The starting design is an antibody Fv modelled against a bacterial excisionase.

Target sequence: MESTKRGPAKYLPGTNIQALERNIWAKGIEIATPRGKNTKWKIQDLGEIIGASEGKETKYMRVECSQGVIHGHPISKAEFTKLMKRVL

Starting design: VH: QVQLVQSGAEVKKPGASVKVSCKGSGYNFKKDFIHWVRQAPGQRLEWIGEIFPKVRLTYYNQKFKGRVTLTVDISASTAYMELSSLRSEDTAVYYCARLLDGGDIDEEDVVWGQGTLVTVSS VL: DVVMTQSPLSLPVTPGEPASISCRSSQSLLDSDGNNGLNWYLQKPGQSPQLLIYGASNRASGVPDRFSGSGSGTDFTLKISRVEAEDVGVYYCMQYYEDPPTFGQGTKVEIK

Co-folded model of the target and the binder:
């Protein structure tokens, strides 16, 4: 079974993804987005491994909200560090 | 130019605390991590922790958790490392640094302070 | 923690001769993009560390061509093609792929 890196998200089995997304939306760090004024991004270090990004376990997530719809992805430590430089 | 300038050498007794300062200039101080690293005589370099000033996000090496506190004064562009309950094995040169940390890194952004010798003796 | 093991720990060299320093990590430092979270530093006597090589193989700005880094995964090498007197000091590898960042023991390069 080859690892194809599925886009932004691979969660551990049994993960309550919606609960993570809502927590990050409530408590996460808001960052500037590259895509436009109507999309808000928040990131968070969740303190425990919640899935994988780019083939490596991660404890980091980004949540996007566009027009009231919230969607999250696990992100790498490198991406988290990069995005921290965009904190609002 | 990007610079990190640290406070001067300290001599402390066991059980005391020390607070080392690190003033950054030449870059956006509040939007980059400051790392702390130490080097005891004849020993390898050892990472202590890091702080992101704008939101005061801190990470500590578990070895030091409970004894080290990283803080910042953004208006002074200054980071601080406080180490408590000092022991003789804490004698070391303490550095602040901007390090490559896996993000979108420019190697020109890597800079170390000059070091602060902390001596712990009876 | 990721253990970084350098060899040799002491490296006396004759000026003009090559030098080679090995660094081995207890786990792979290679990310999915093919980048290694591995740096080399030189600490000259009485100075703070200075960056020589980042990402295992990229020379930092201002570092002479005689320095080169190679390797991937767990095994890395720093080479100095022709050692000069100004190259004396302690060389460290550092990994930043896993938390906490960790350093090798250092390799003391000195003129014999």
């Amino acid at each position: 079974m080859e690892s194809t890196k599925r886009g932004p998200a691979k969660y551990l089995p049994g993960t309550n993804i919606q609960a993570l997304e809502r927590n990050i939306w409530a408590k996460g760090i808001e960052i500037a987005t590259p895509r436009g004024k109507n999309t808000k991004w928040k990131i968070q270090d969740l303190g425990e491994i919640i899935g994988a990004s780019e083939g490596k376990e991660t404890k980091y997530m980004r949540v996007e909200c566009s027009q009231g719809v919230i969607h999250g992805h696990p992100i790498s430590k490198a991406e988290f560090t990069k995005l921290m430089k965009r904190v609002l | 130019q990007v610079q990190l300038v640290q406070s001067g050498a300290e001599v402390k007794k066991p059980g005391a605390s020390v607070k080392v300062s690190c003033k950054g200039s030449g870059y956006n101080f509040k939007k980059d991590f400051i790392h702390w690293v130490r080097q005891a005589p004849g020993q390898r370099l050892e990472w202590i922790g890091e702080i992101f000033p704008k939101v005061r996000l801190t990470y500590y090496n578990q070895k030091f958790k409970g004894r080290v506190t990283l803080t910042v004064d953004i208006s002074a562009s200054t980071a601080y490392m406080e180490l408590s309950s000092l022991r003789s094995e804490d004698t070391a040169v303490y550095y602040c640094a901007r390090l490559l940390d896996g993000g979108d890194i420019d190697e020109e952004d890597v800079v170390w302070g000059q070091g602060t010798l902390v001596t712990v003796s009876s | 923690d990721v253990v970084m093991t350098q060899s040799p720990l002491s490296l006396p060299v004759t000026p003009g001769e090559p030098a080679s320093i090995s660094c081995r990590s207890s786990q792979s430092l290679l990310d999915s993009d093919g980048n290694n979270g591995l740096n080399w530093y030189l600490q000259k006597p009485g100075q703070s560390p200075q960056l020589l090589i980042y990402g295992a193989s990229n020379r930092a700005s201002g570092v002479p061509d005689r320095f080169s880094g190679s390797g991937s995964g767990t095994d890395f090498t720093l080479k100095i093609s022709r050692v000069e007197a100004e190259d004396v000091g302690v060389y460290y590898c550092m990994q930043y792929y896993e938390d906490p960042p960790t350093f090798g023991q250092g390799t003391k390069v000195e003129i014999k």

Binder residues carry H: for the heavy chain or L: for the light chain, target residues have no prefix, and numbering runs sequentially along each chain. Every structure and binding effect described here is computed rather than measured.

The Fv sits along the target's K77 to R86 helix and the tail beyond it. H:F33, H:F52 and H:L57 cover F80, T81, M84 and K85, while H:K31 and H:K54 hydrogen-bond to the tail's backbone and H:Y59 to D45. In the light chain, L:E98 pairs with K56 and L:D99 with K77. Each candidate is compared with the working design, the best one so far.

## Candidate 1

Q: L:P101, in CDR-L3, has no steady contact with the target. Is predicted binding better after L:P101Y, or not?

A: Far better, yes, and the swap is kept. The tyrosine only grazes K77 and T81, but the pose shifts: H:D32 settles against K85, and H:Y59 against K77 and F80, while L:Y97 loses a backbone hydrogen bond to K56. The benefit probably comes from reseating the Fv.

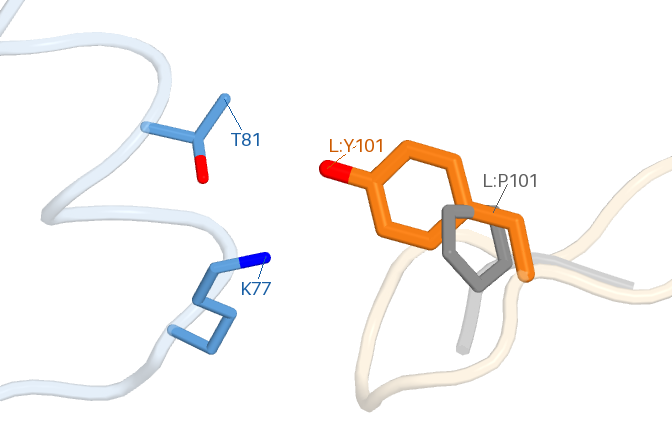
L:P101Y near K77 and T81, with the old binder laid onto the new pose, the old side chain gray, the new one orange and target residues blue. Dashes in these pictures mark polar contacts in a single prediction; the description keeps to bonds found in a majority of the models.

## Candidate 2

Q: In CDR-L3, L:Y96 rests on A78 and K82 and hydrogen-bonds to the latter, while L:E98 now has no steady partner. Is predicted binding lower or higher after L:Y96S with L:E98Q?

A: Much lower. No reliable pose emerges, so the new contacts are unknown. Losing the tyrosine ring is a plausible cause, but the swaps cannot be separated.

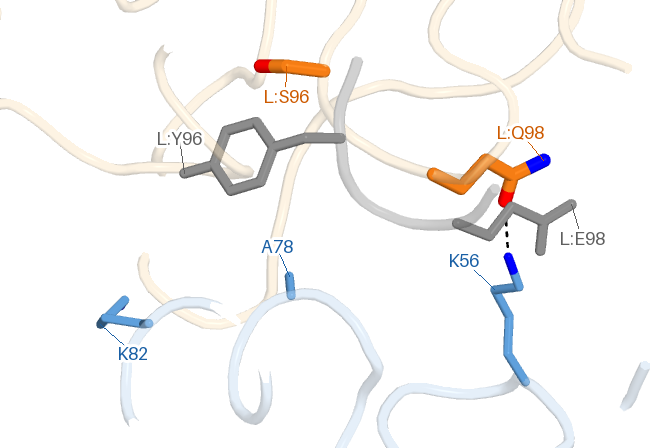
L:Y96S and L:E98Q, with K56, A78 and K82.

## Candidate 3

Q: H:D32, in CDR-H1, forms a salt bridge with K85. Does the H:D32G variant show enhanced predicted affinity over the working design?

A: No, greatly diminished. Glycine makes no steady contact, and H:L100 on T81 and the H:D101 bridge to K82 are also lost. The aspartate appears to anchor the heavy chain on this lysine-rich helix.

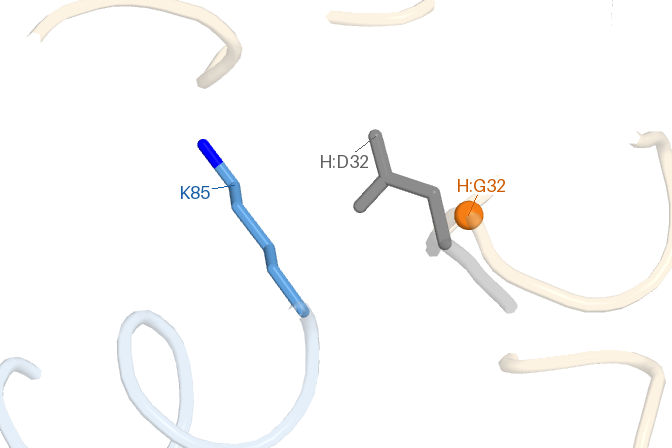
H:D32G, with K85.

## Candidate 4

Q: H:I105, in CDR-H3, makes no lasting target contact. Is modelled binding better after H:I105P, or not?

A: It is worse. Proline makes no contact either, yet H:L100 leaves T81 and H:D101 loses K82. Its constrained backbone may distort the loop that presents those residues.

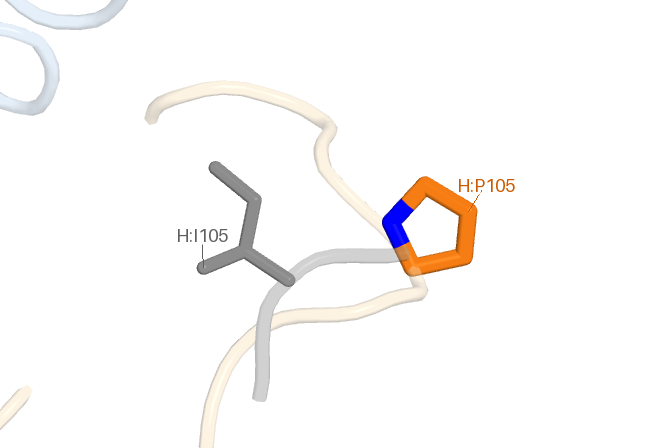
H:I105P, with the old binder laid onto the new pose and no target residue close enough to draw.

## Candidate 5

Q: H:V55, in CDR-H2, just brushes M84. Is computed binding lower or higher after H:V55F?

A: Higher, and the swap joins the working design. Phenylalanine lies against I29, M84 and V87. The larger ring seems to cover a hydrophobic patch that valine hardly reaches, outweighing a lost hydrogen bond from H:K31 to the V87 backbone.

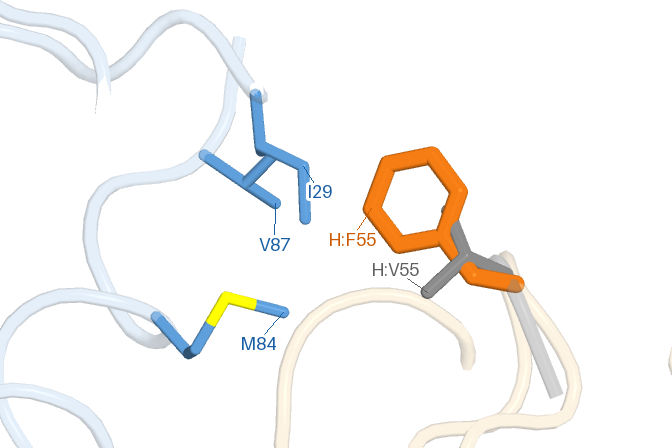
H:V55F, with I29, M84 and V87.

## Candidate 6

Q: L:Y97, in CDR-L3, leans on K56 and S76. Does the L:Y97N variant show enhanced predicted affinity?

A: No, comparable, so tyrosine stays. Asparagine skims K56, S76, K77 and A78, and the backbone of L:L30 gains a hydrogen bond to K56. That bond may offset the lost packing.

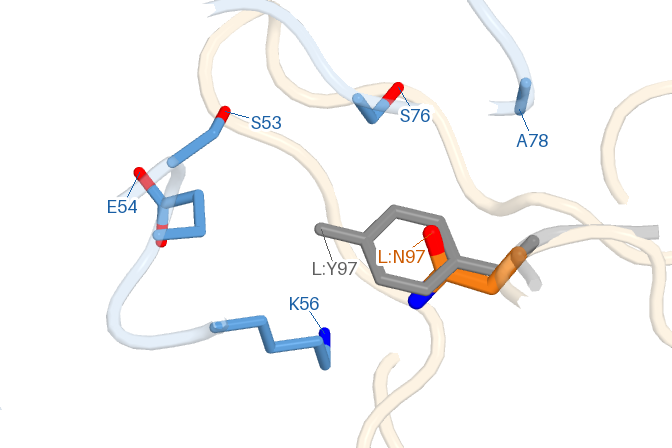
L:Y97N, with S53, E54, K56, S76 and A78.

## Candidate 7

Q: H:F55 covers I29, M84 and V87, while L:D33 in CDR-L1 sits near the similarly charged E79. Is predicted binding better after H:F55V with L:D33N, or not?

A: It is far worse. Valine only brushes M84, and asparagine only brushes E79. Uncovering the hydrophobic patch probably costs something, as candidate 5 suggests. Removing the like charge does not rescue the pair, and its own effect is unknown.

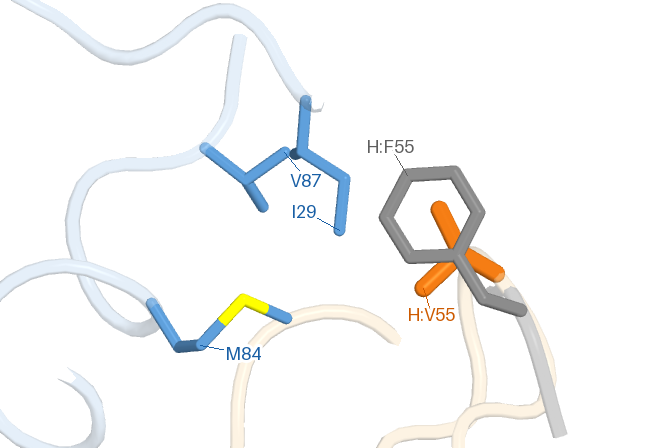
H:F55V, with I29, M84 and V87.

## Candidate 8

Q: H:L57, in CDR-H2, rests against F80. Is modelled binding lower or higher after H:L57R?

A: Neither; essentially the same, and leucine stays. Arginine keeps the F80 contact and adds a salt bridge with D45, while L:Y96 loses its hydrogen bond to K82. These may cancel, or the bridge may scarcely repay the cost of stripping water from its charges.

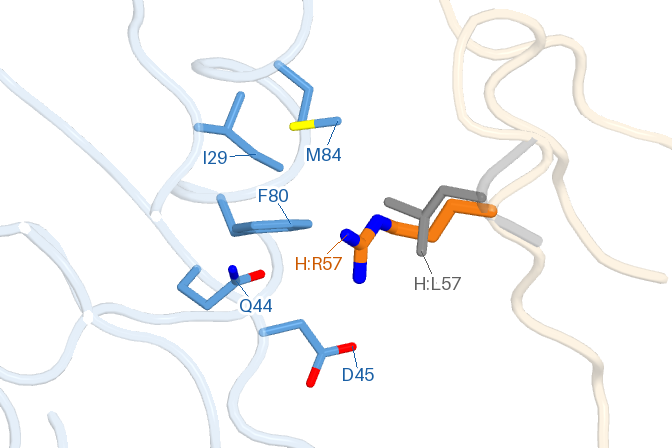
H:L57R, with I29, Q44, D45, F80 and M84.

## Candidate 9

Q: H:Y59, in CDR-H2, hydrogen-bonds to D45 and lies against Y60, K77 and F80, while L:Y101 grazes K77 and T81. Does combining H:Y59V and L:Y101A enhance predicted affinity?

A: No, it is sharply diminished. Valine hardly reaches K77, alanine has no steady contact, and H:L57 comes off F80. Both smaller side chains probably leave gaps beside the helix, though the loss cannot be divided between them.

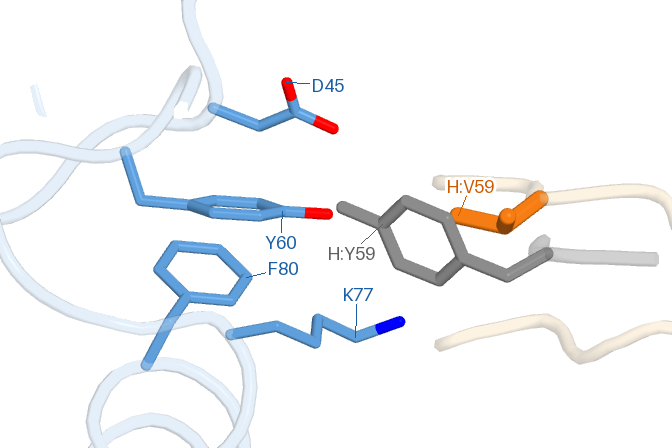
H:Y59V, with D45, Y60, K77 and F80.

## Candidate 10

Q: H:R98, in CDR-H3, sits near the positive K85, while L:S32 in CDR-L1 touches E54 and hydrogen-bonds to E79. Is computed binding better after H:R98H with L:S32E, or not?

A: It is worse. Histidine has no steady contact. Glutamate hydrogen-bonds to S53 and S76 but brings a negative charge beside E79, and packing is lost between H:D32 and K85 and between L:Y96 and K82. Repulsion and those losses may outweigh the new bonds, although neither swap is tested alone.

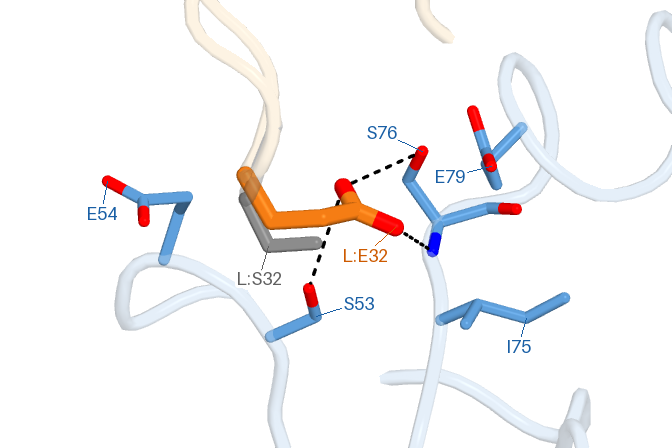
L:S32E, with S53, E54, I75, S76 and E79.

## Candidate 11

Q: L:Y101 makes only light contact with K77 and T81. Is predicted binding lower or higher after L:Y101E?

A: Much lower. Glutamate forms no steady bridge to K77, and H:L100 loses both its T81 contact and its backbone hydrogen bond to K85. The ring's bulk probably supports the surrounding interface in a way that a flexible acid cannot.

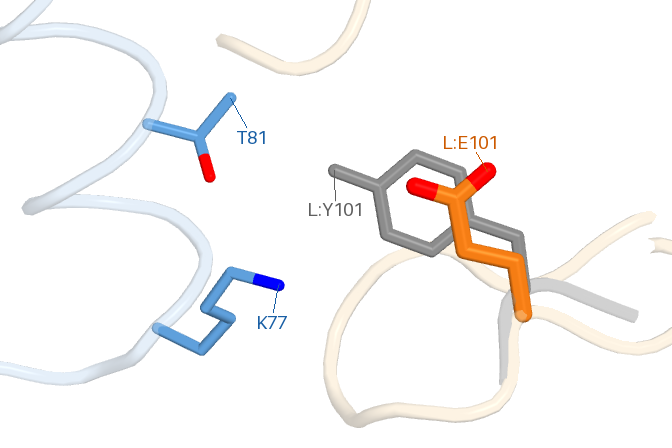
L:Y101E, with K77 and T81.

## Candidate 12

Q: L:Y97 lies against K56 and S76, and L:Y101 skims K77 and T81. Does the variant with L:Y97L and L:Y101P show enhanced modelled affinity?

A: No, greatly diminished. Neither new residue holds a contact, the pose shifts, and H:L100 loses its hold on T81 and K85. Since L:Y97 tolerates asparagine and the proline undoes candidate 1, L:Y101P is the likelier cause.

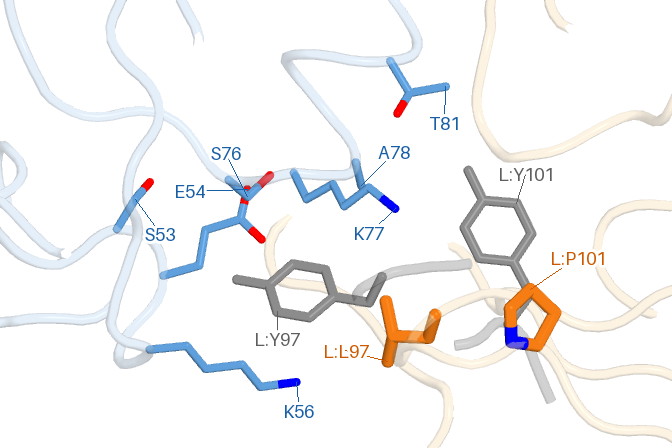
L:Y97L and L:Y101P, with target residues including K56, S76, K77 and T81.

## Candidate 13

Q: H:K54, in CDR-H2, hydrogen-bonds to the L88 backbone, and L:Y97 contacts K56 and S76. Is predicted binding better after H:K54F with L:Y97W, or not?

A: It is far worse, and the complex cannot be placed with confidence. Phenylalanine cannot donate lysine's hydrogen bond, and tryptophan might crowd its site, but there are no contacts to confirm either idea.

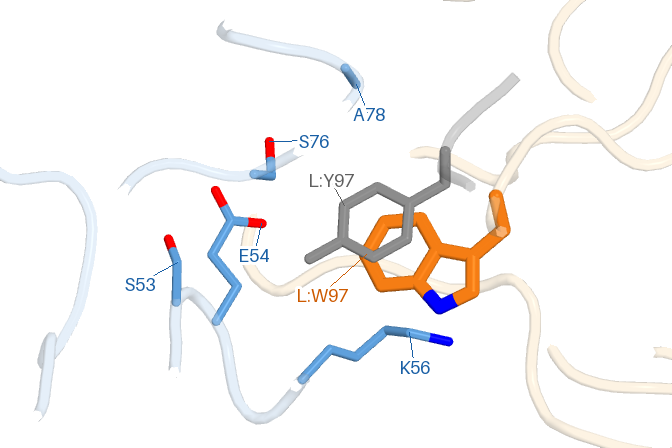
L:Y97W, with S53, E54, K56, S76 and A78.

## Candidate 14

Q: H:F33, in CDR-H1, sits on T81 and M84, while L:L30 in CDR-L1 brushes E54. Is computed binding lower or higher after H:F33W with L:L30N?

A: Higher, and both swaps are carried forward. Tryptophan keeps the packing and adds a hydrogen bond to the T81 backbone, while asparagine still only brushes E54. Elsewhere, L:D31 gains a hydrogen bond to S76 and H:L100 leaves T81. The indole NH, a donor that phenylalanine lacks, is a plausible reason, but either swap could contribute.

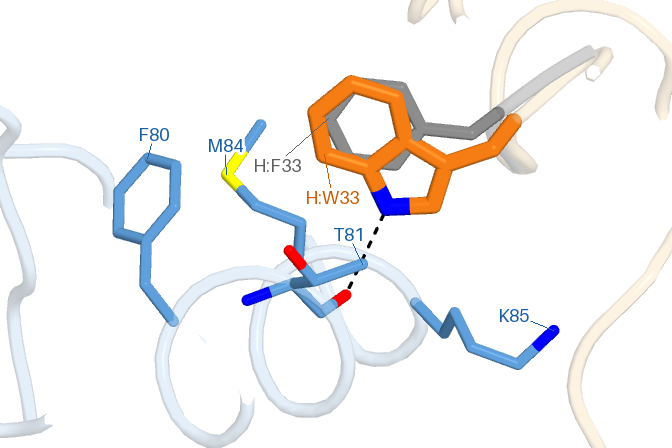
H:F33W, with F80, T81, M84 and K85.

## Candidate 15

Q: L:D99, in CDR-L3, forms a salt bridge with K77. Does the L:D99W variant show enhanced predicted affinity over the working design?

A: No, strongly diminished. Tryptophan lies against Y60 and K77, but that lysine loses its bridges to both L:D99 and H:E50, along with its contact with H:Y59. Added surface apparently cannot replace charge pairing here.

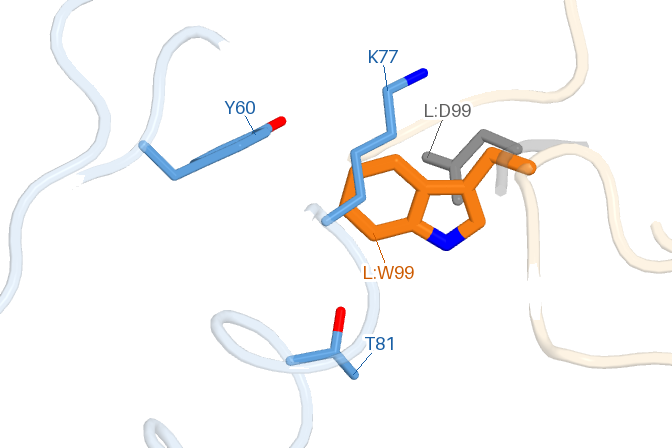
L:D99W, with Y60, K77 and T81.

## Candidate 16

Q: L:D31, in CDR-L1, hydrogen-bonds to S76 near the acidic E79, and L:Y101 grazes K77 and T81. Is modelled binding better after L:D31E with L:Y101F, or not?

A: Not better; about unchanged, so neither is kept. Glutamate rests on A78, phenylalanine keeps tyrosine's light contacts, H:L100 regains T81 and H:D104 pairs with R86. Unless the swaps offset each other, the hydroxyl of L:Y101 seems dispensable.

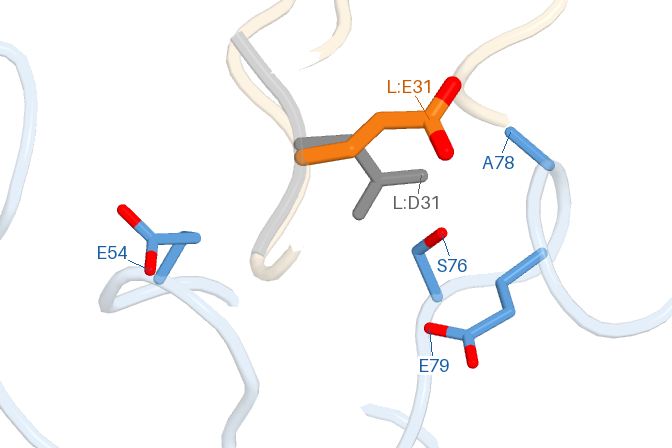
L:D31E, with E54, S76, A78 and E79.

## The resulting design

The best design is candidate 14, which carries H:F33W, H:V55F, L:L30N and L:P101Y. It is predicted to bind far better than the start, with a confidently modelled interface.

Final design: VH: QVQLVQSGAEVKKPGASVKVSCKGSGYNFKKDWIHWVRQAPGQRLEWIGEIFPKFRLTYYNQKFKGRVTLTVDISASTAYMELSSLRSEDTAVYYCARLLDGGDIDEEDVVWGQGTLVTVSS VL: DVVMTQSPLSLPVTPGEPASISCRSSQSLNDSDGNNGLNWYLQKPGQSPQLLIYGASNRASGVPDRFSGSGSGTDFTLKISRVEAEDVGVYYCMQYYEDPYTFGQGTKVEIK

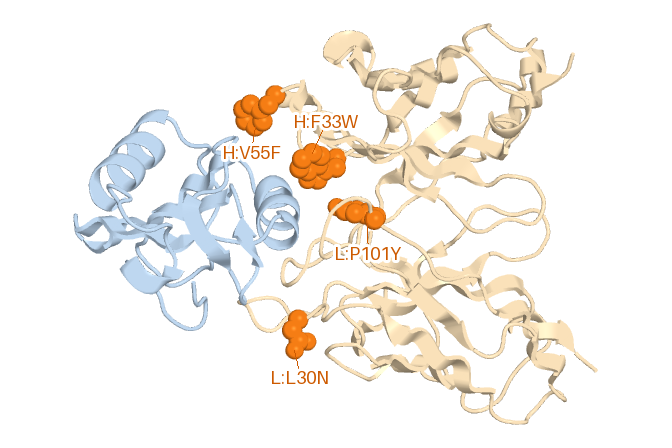
The whole final complex, with the target pale blue, the binder pale orange and side chains that differ from the start as orange spheres.

The predictions favor aromatic cover over the target's helix and tail. H:F55 reaches the I29, M84 and V87 patch beside H:F52. H:W33 and H:Y59 combine ring packing with hydrogen bonds to T81 and D45 respectively, and L:Y96 lies over A78 and K82. Light-chain position 101 favors tyrosine, or probably phenylalanine, despite making little direct contact.

They also favor acidic partners for the helix's lysines: H:D32 for K85, H:D101 for K82, and L:D99 with H:E50 for K77. There is some freedom at H:L57, which accepts arginine, and at L:Y97, which accepts asparagine, though neither brings a predicted gain.

The models argue against removing the acids at H:D32 and L:D99, giving up the rings at H:F55 and L:Y101, or putting proline at H:I105. Paired swaps also suggest, less firmly, keeping H:Y59, L:Y96 and H:K54, and avoiding extra negative charge beside E79.